Interviewer: The nanobody covers a mostly helical surface of RecO, a DNA repair protein from Candidatus Azambacteria. These are the sequences, each numbered consecutively, without antibody numbering conventions.

Target, possibly one domain of the protein: MHALTGIIIKKQNKGEHDQIITAYSKEYGKIALVARGVRKGSAKLSGHLSLLHLSTIGFVPGRQTKVLTTVSELESFPAMKKNLEKAQAALHIAHVVDAYTIEEAHDEDLFHLLLGALDYLNRKEMKRLELKFFLRYFEFKFLSVLGYEPEDKTIVYALGNDQVMLSEKELDKMALDFGRYFQNIYPAPPVRQNTR

Starting nanobody: QVQLQESGGGLVQAGGSLRLSCTYSGQSYSNYIMGWFRQAPGKERETVATINIYLDITQYADAVKGRFTISRDNAKDTVYLEMNSLKPEDTAVYYCASRLLDSSSGSELNWGQGTQVTVSS

Backbone model:
Amino acid sequence: MHALTGIIIKKQNKGEHDQIITAYSKEYGKIALVARGVRKGSAKLSGHLSLLHLSTIGFVPGRQTKVLTTVSELESFPAMKKNLEKAQAALHIAHVVDAYTIEEAHDEDLFHLLLGALDYLNRKEMKRLELKFFLRYFEFKFLSVLGYEPEDKTIVYALGNDQVMLSEKELDKMALDFGRYFQNIYPAPPVRQNTR
Amino acid sequence: QVQLQESGGGLVQAGGSLRLSCTYSGQSYSNYIMGWFRQAPGKERETVATINIYLDITQYADAVKGRFTISRDNAKDTVYLEMNSLKPEDTAVYYCASRLLDSSSGSELNWGQGTQVTVSS
């Protein structure tokens, strides 16, 4: 019997009755678990397998899969989930973490970044533009935690200076630039060569 | 539970500077917001500054903005409060605190013992 502390970042149907639960965990990094029978109408575990929840998850390793056995919720981030724009932002964050991490290559700093970001969204009052700003800041920190050094540090400078206001257009451009960087990070190591 | 230990308080002349330190230990997944609070005699405890130690996002009370700086050193598990241009009104017991991440509301704080700061005129 094994246990992890993790945030559920993706759920996928498997056959008629099962789901694959992807969590980012403190102990194992990104890990996929099979939750058997949870799509049956009487499944007790399905009520506890919500996206973006911080949970303690028990599992047993199999030959080719890990099977989820228990779930105990630690934090559900209810204020974040009641706000549509914050919920969408949190799902974007979960997608970024899922898309650009390798299974079972654990990174405790990344776990803390993800958890800290969800907690911040849950507790901080934010207008729409502030939320966009936060997403761009998260993306910057995500690259930094992964060991890449993003060249454009505008978002960090704006965070440290209350008088620097980034427009929605500037923030949207940063999102596109992250997308390009994001598509390229798997083949290239973090480098500082050939700048300028 | 997070364990908090403050240091660096003392007596200082108006206009002077002081650096408070708070070392933390314990369950790291429940300790993402650190802060400094203060309580003057006969007054309620008030927020001075907060930091998210993994996001590096800071907030300050208006009364200290521009004079105080909160920072962190995660390698030493320490949060600092640099206090510059101190005024007699800054005289108080200063507390380090952390927010517990649980199913309760966000009002639960884990407190240090406090350190006295006295600013003489």
């Amino acid at each position: 019997m094994h246990a992890l502390t993790g945030i559920i970042i993706k759920k996928q149907n498997k056959g008629e009755h099962d789901q694959i639960i992807t969590a980012y965990s403190k102990e194992y990094g990104k890990i996929a678990l099979v939750a058997r029978g949870v799509r049956k109408g009487s499944a007790k575990l399905s009520g506890h397998l919500s996206l973006l929840h911080l949970s303690t998850i028990g599992f047993v390793p199999g030959r080719q899969t890990k099977v989820l056995t228990t779930v105990s919720e630690l934090e559900s981030f209810p204020a974040m989930k009641k706000n549509l724009e914050k919920a969408q932002a949190a799902l974007h964050i979960a997608h970024v973490v899922d898309a650009y991490t390798i299974e079972e290559a654990h990174d405790e700093d990344l776990f803390h970044l993800l958890l800290g970001a969800l907690d911040y969204l849950n507790r901080k009052e934010m207008k729409r533009l502030e939320l966009k700003f936060f997403l761009r800041y998260f993306e910057f920190k995500f690259l930094s935690v992964l060991g890449y050094e993003p060249e454009d540090k505008t978002i960090v400078y704006a965070l440290g200076n209350d008088q620097v206001m980034l427009s929605e257009k500037e923030l949207d451009k940063m999102a596109l630039d992250f997308g390009r960087y994001f598509q390229n990070i798997y083949p290239a190591p973090p480098v500082r060569q050939n700048t300028r | 539970q997070v364990q908090l230990q403050e240091s660096g308080g003392g007596l200082v002349q108006a206009g002077g500077s002081l650096r408070l330190s708070c070392t933390y230990s314990g369950q790291s997944y429940s300790n993402y917001i650190m802060g400094w609070f203060r309580q003057a005699p006969g007054k309620e405890r008030e927020t001075v500054a907060t930091i998210n130690i993994y996001l590096d996002i800071t907030q300050y009370a208006d009364a200290v903005k521009g004079r105080f700086t909160i920072s962190r050193d995660n390698a030493k598990d320490t949060v600092y409060l640099e206090m510059n241009s101190l005024k007699p009104e800054d005289t108080a017991v200063y507390y380090c605190a952390s927010r517990l991440l649980d199913s309760s509301s966000g009002s639960e704080l884990n407190w240090g013992q406090g350190t006295q700061v006295t600013v003489s005129s």

What are the answers based on?

Designer: Structures and changes in binding alike are computed, not measured. A script picks replacements in the nanobody, and each candidate is compared with the working design, the best so far.

Interviewer: Take Ile57 to Phe. In CDR2, the isoleucine rests against the target's Tyr120 and Tyr137.

Designer: It is predicted to be harmful, and the complex cannot be modelled reliably. A rigid ring may be too bulky beside those tyrosines.

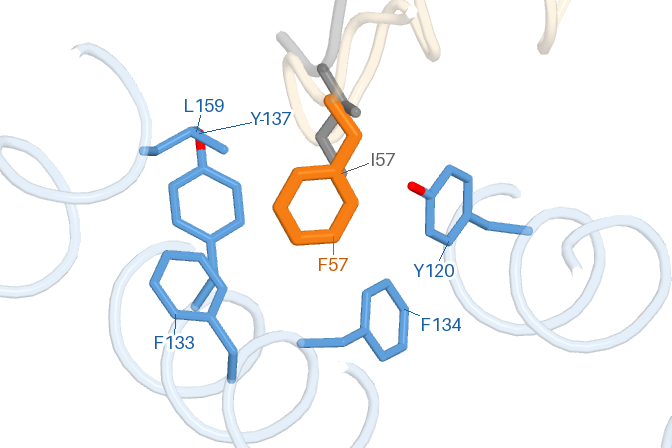
Ile57 to Phe near the target's Tyr120, Phe134 and Tyr137, with the old side chain gray, the new one orange and target residues blue. Here and below, any dashes link polar atoms that lie close in one sampled model; the text goes by what most predictions agree on, which may be fewer bonds.

Interviewer: What about Asn31 to Tyr, Asn52 to Gln and Ser104 to Arg, one in each CDR? Asn52 grazes the target's Gly116, and the others make no lasting contact.

Designer: A predicted gain, and this becomes the working design. Gln52 lies against the target's Tyr120, while Tyr31 and Arg104 remain unengaged. Glutamine's longer reach may help, though its effect is not isolated.

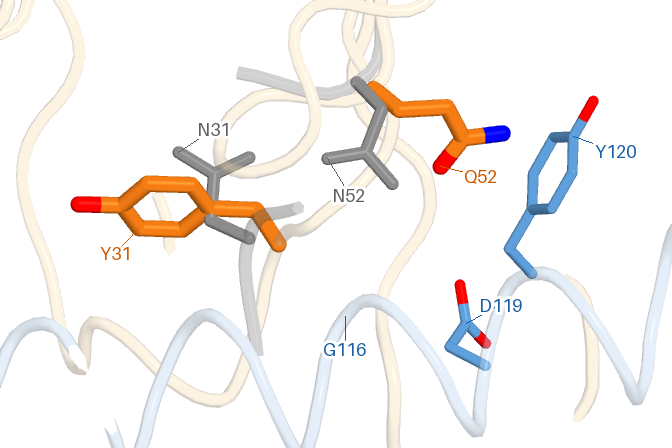
Asn52 to Gln and Asn31 to Tyr, with the target's Gly116, Asp119 and Tyr120.

Interviewer: How does Tyr54 to Val fare? That CDR2 ring leans on the target's His112.

Designer: It ranks worse. Valine touches the target's Asp109, His112 and Leu113, and its backbone hydrogen-bonds to Lys141, but the nanobody's Ser28 and Tyr32 lose their hydrogen bonds to His112. The new contacts apparently do not compensate.

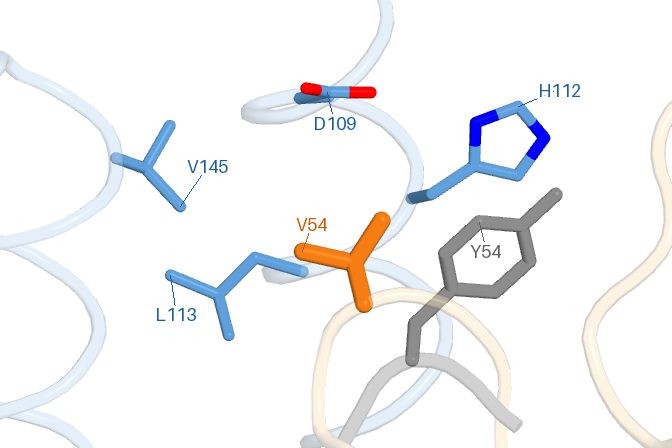
Tyr54 to Val, with the target's Asp109, His112 and Leu113.

Interviewer: Suppose Tyr54 to Val comes with Ser105 to Gly and Gly106 to Ser, two CDR3 positions without stable target contacts.

Designer: The predicted loss is large, with no dependable binding position. Since valine alone costs less, the CDR3 replacements probably add to the damage, perhaps by altering the loop's shape.

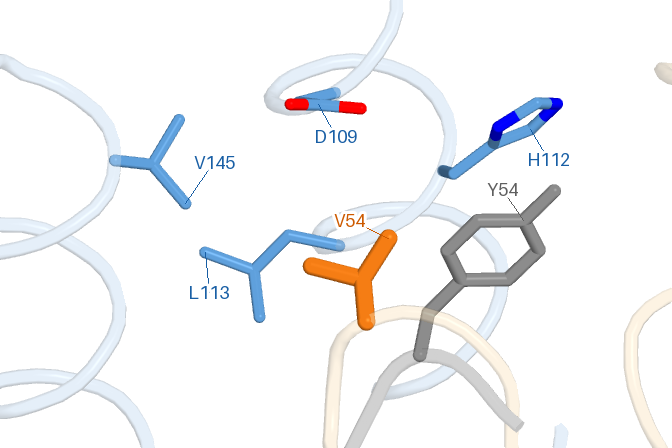
Tyr54 to Val, shown beside the target's Asp109, His112, Leu113 and Val145.

Interviewer: Consider Tyr29 to Phe, Tyr32 to Ser and Gln52 to Leu. In CDR1, Tyr29 brushes the target's Phe111, His112 and Leu115, while Tyr32 hydrogen-bonds to His112 and covers Leu115 and Gly116. Gln52 meets the target's Tyr120.

Designer: That is computed to be strongly unfavorable, and the placement becomes uncertain. Losing Tyr32's ring and hydrogen bond is plausibly part of the cause, but the others may contribute.

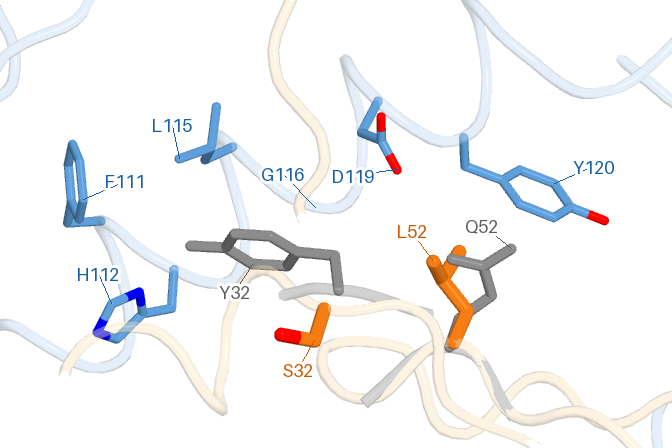
Gln52 to Leu and Tyr32 to Ser, overlaid on the earlier pose, with the target's His112, Leu115 and Tyr120.

Interviewer: And Tyr54 to Gln, putting an amide where the ring meets the target's His112?

Designer: It ranks far worse, without a trustworthy pose. A flexible, polar side chain probably cannot replace the ring's broad face.

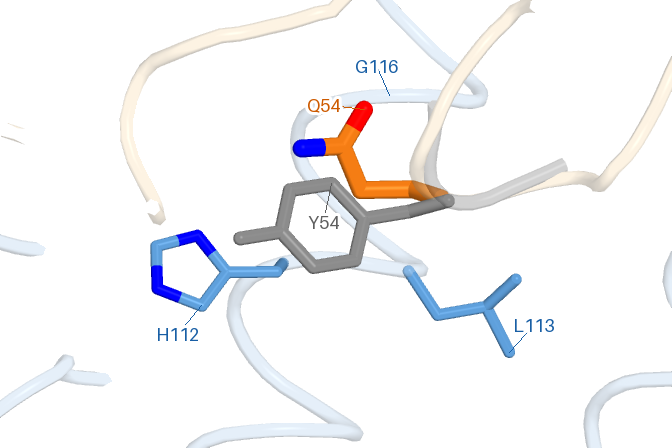
Tyr54 to Gln, with the target's His112, Leu113 and Gly116.

Interviewer: In CDR3, Leu100 only skims the target's Arg123. What does Leu100 to Lys do?

Designer: It is predicted to be harmless but no better, so leucine stays. Lys100 hydrogen-bonds to Arg123 through its backbone, which needs no particular side chain, while the nanobody's Ser28 loses its bond to the target's His112. These may roughly cancel.

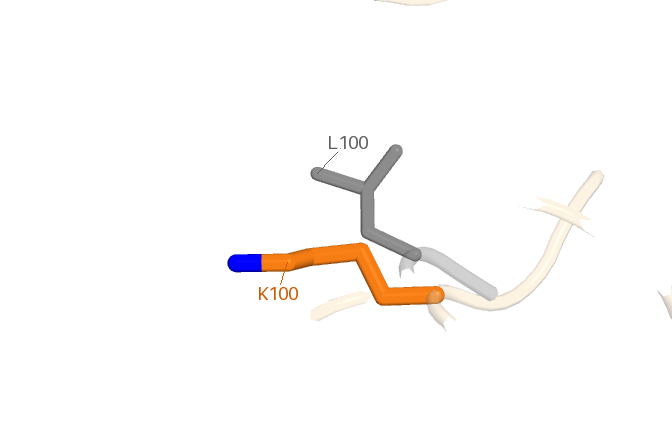
Leu100 to Lys, with no target residue near enough to draw.

Interviewer: How about Ser30 to Lys, Ile53 to Leu and Gly106 to Ser? They span the three CDRs, and none holds the target steadily.

Designer: Together they are predicted to be helpful, and all are kept. The pose shifts, and Lys30 forms a salt bridge with the target's Asp109. The nanobody's Tyr31 now hydrogen-bonds to Asp109 and lies against Glu108 and His112, while its Ser28 and Tyr32 release His112. Leu53 and Ser106 stay unengaged. Lysine suits this acidic patch, though credit belongs to the group.

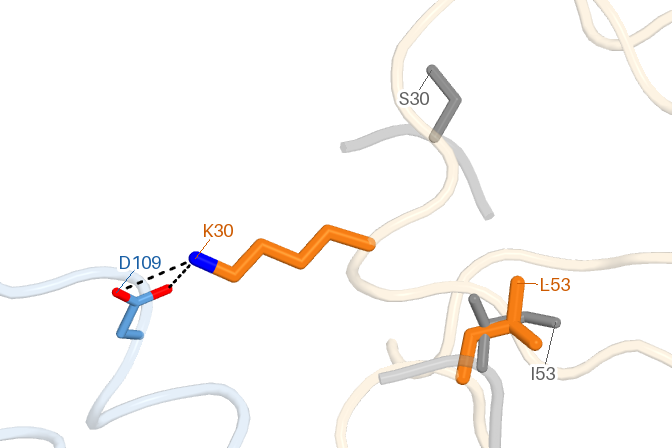
Ser30 to Lys and Ile53 to Leu, with the old binder overlaid on the new pose and the target's Asp109.

Interviewer: And Ile33 to Val? This CDR1 residue lightly touches the target's Asp119 and Arg123.

Designer: It ranks better and joins the working design. Valine makes no lasting contact, but the backbone of the nanobody's Thr58 gains a hydrogen bond to the target's Lys124. The smaller side chain may let CDR2 settle closer.

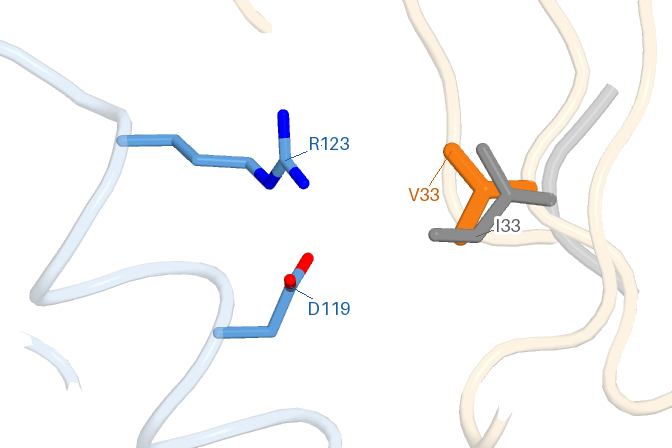
Ile33 to Val, with the target's Asp119 and Arg123.

Interviewer: The nanobody's Tyr54 now hydrogen-bonds to the backbone of the target's Asp109 and nestles against Asp109, His112 and Leu113. What does Tyr54 to Val do here?

Designer: It brings a predicted loss. Valine reaches only His112. The nanobody's Gln52 loses a hydrogen bond to the target's Asp119, and Thr58 loses those to Tyr120 and Lys124. The ring seems to help seat the whole loop.

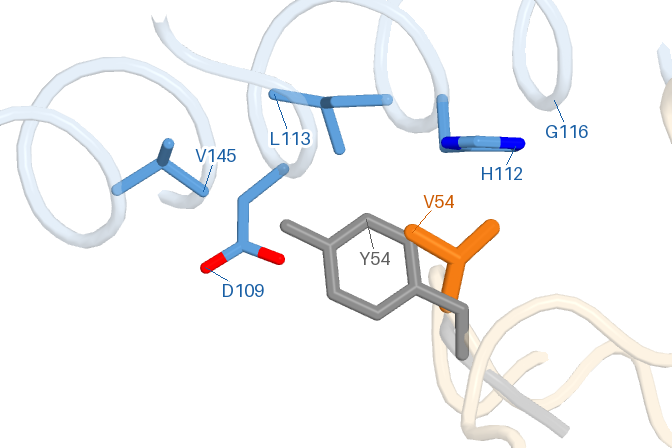
Tyr54 to Val, with the target's Asp109, His112, Leu113 and Gly116.

Interviewer: The nanobody's Tyr32 no longer has a stable target contact. What about Tyr32 to Ser alone?

Designer: It is computed to be unfavorable. Serine just brushes the target's Asp119 and Arg123, the pose moves, and the nanobody's Lys30 and Tyr31 let go of the target's Asp109. Tyr32 may support CDR1 from within.

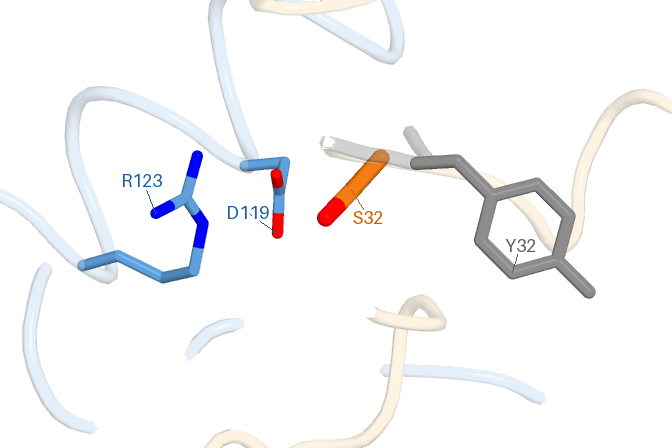
Tyr32 to Ser, with the old binder overlaid on the new pose and the target's Asp119 and Arg123.

Interviewer: And Ser105 to Gly alone? The serine now grazes the target's Arg123.

Designer: That ranks far worse. Glycine skims the target's Glu75, and the nanobody shifts, again pulling its Lys30 and Tyr31 off the target's Asp109. Serine's faint contact does not explain so large an effect. Glycine may loosen CDR3, which would also fit the earlier candidate containing it.

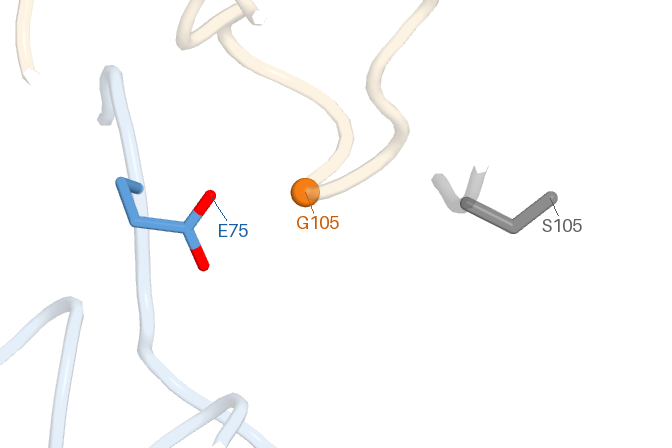
Ser105 to Gly, with the old binder overlaid on the new pose and the target's Glu75.

Interviewer: Tyr54 to Phe removes the hydroxyl from the ring that meets the target's Asp109, His112 and Leu113. What happens?

Designer: The prediction is essentially unchanged, and tyrosine stays. Phenylalanine keeps that packing, though the hydrogen bond to Asp109 goes, as does the one from the nanobody's Gln52 to the target's Asp119. Given valine and glutamine, the ring appears to matter more than the hydroxyl.

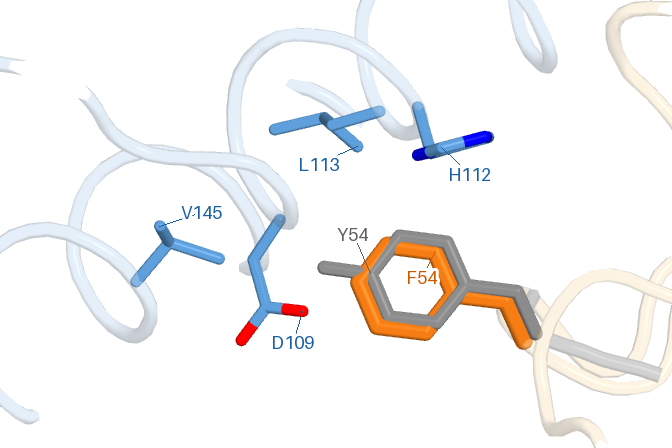
Tyr54 to Phe, with the target's Asp109, His112 and Leu113.

Interviewer: Take Gln59 to Tyr, Arg99 to Asn and Asp102 to Trp. Gln59 lies along the target's Arg123 and Lys124. In CDR3, Arg99 forms a salt bridge with the target's Asp119, despite the like charge of Arg123 nearby, and Asp102 pairs with Lys26.

Designer: They are predicted to be very harmful, leaving no reliable complex. Removing the charges behind those salt bridges is a likely cause, though the added bulk could also interfere.

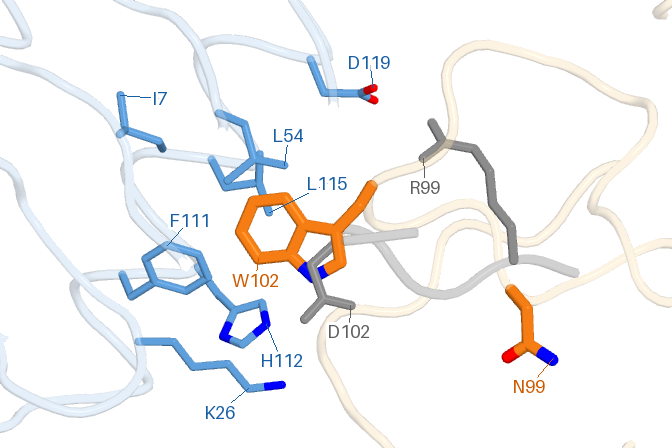
Asp102 to Trp and Arg99 to Asn, overlaid on the earlier pose, with the target's Lys26 and Asp119.

Interviewer: What of Tyr29 to Gly, Tyr31 to Leu and Thr58 to Ile? Tyr29 is now unengaged, Tyr31 holds the target's Glu108, Asp109 and His112, and Thr58's backbone bonds to the target's Tyr120 and Lys124.

Designer: A large predicted loss. The pose shifts, Gly29 only grazes the target's His112, Leu31 and Ile58 disengage, and the nanobody's Lys30 loses its salt bridge. Leucine cannot reproduce tyrosine's hydrogen bond, which may be part of the reason.

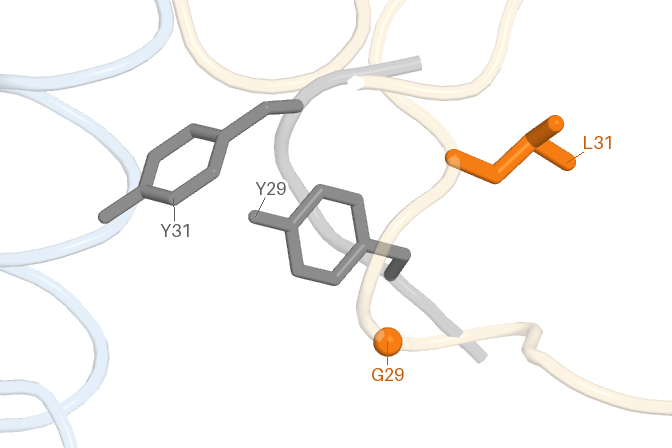
Tyr31 to Leu and Tyr29 to Gly, with the old binder overlaid on the new pose and no target residue near enough to draw.

Interviewer: And Leu55 to Tyr, Arg99 to Leu and Leu101 to Gly? Leu55 sits against the target's Leu113, Gly116 and Lys141, its backbone bonded to Tyr137. Arg99 pairs with the target's Asp119, and Leu101 covers His112, Leu115, Gly116 and Asp119.

Designer: This candidate ranks far worse, and its position is unresolved. Tyrosine may crowd the helix, while the others remove a charge and a hydrophobic side chain. Their shares cannot be separated.

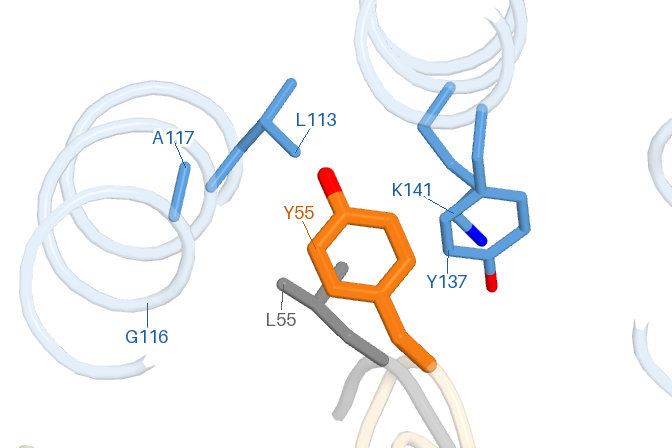
Leu55 to Tyr, overlaid on the earlier pose, with the target's Leu113, Gly116, Tyr137 and Lys141.

Interviewer: Which design comes out best?

Designer: The one carrying Lys30, Tyr31, Val33, Gln52, Leu53, Arg104 and Ser106. It ranks far better than the start, with a confidently predicted interface, though real binding is unknown.

Its sequence is: QVQLQESGGGLVQAGGSLRLSCTYSGQSYKYYVMGWFRQAPGKERETVATIQLYLDITQYADAVKGRFTISRDNAKDTVYLEMNSLKPEDTAVYYCASRLLDSRSSSELNWGQGTQVTVSS

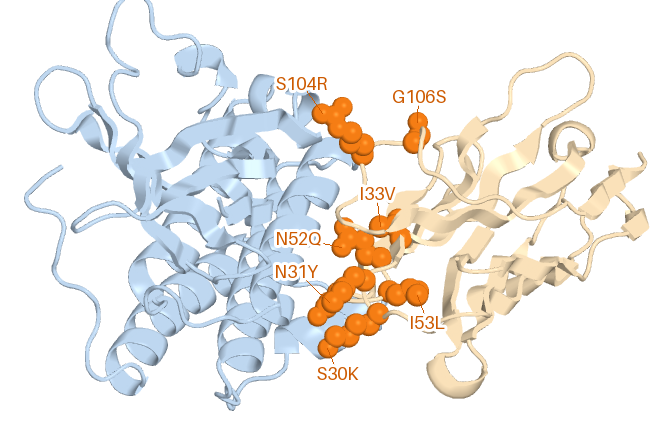
The final complex, with the target pale blue, the nanobody pale orange and side chains that differ from the start as orange spheres.

Interviewer: What does this target want from a binder?

Designer: The predictions favor an aromatic ring at nanobody position 54, against the target's His112 and Leu113. They favor aliphatic side chains nearby: Leu55 and Leu101 around the target's Gly116, and Ile57 against its Tyr120, Phe134 and Tyr137. Polar partners surround these, with the nanobody's Lys30 and Tyr31 at the target's Asp109, Gln52 and Arg99 at Asp119, and Asp102 at Lys26. Most of those were changed only in groups, so their individual worth is less certain.

Valine is favored over isoleucine at nanobody position 33. The predictions argue against phenylalanine at 57, valine or glutamine at 54, serine at 32 and glycine at 105. Even a residue with little target contact may help hold the binding loops in place.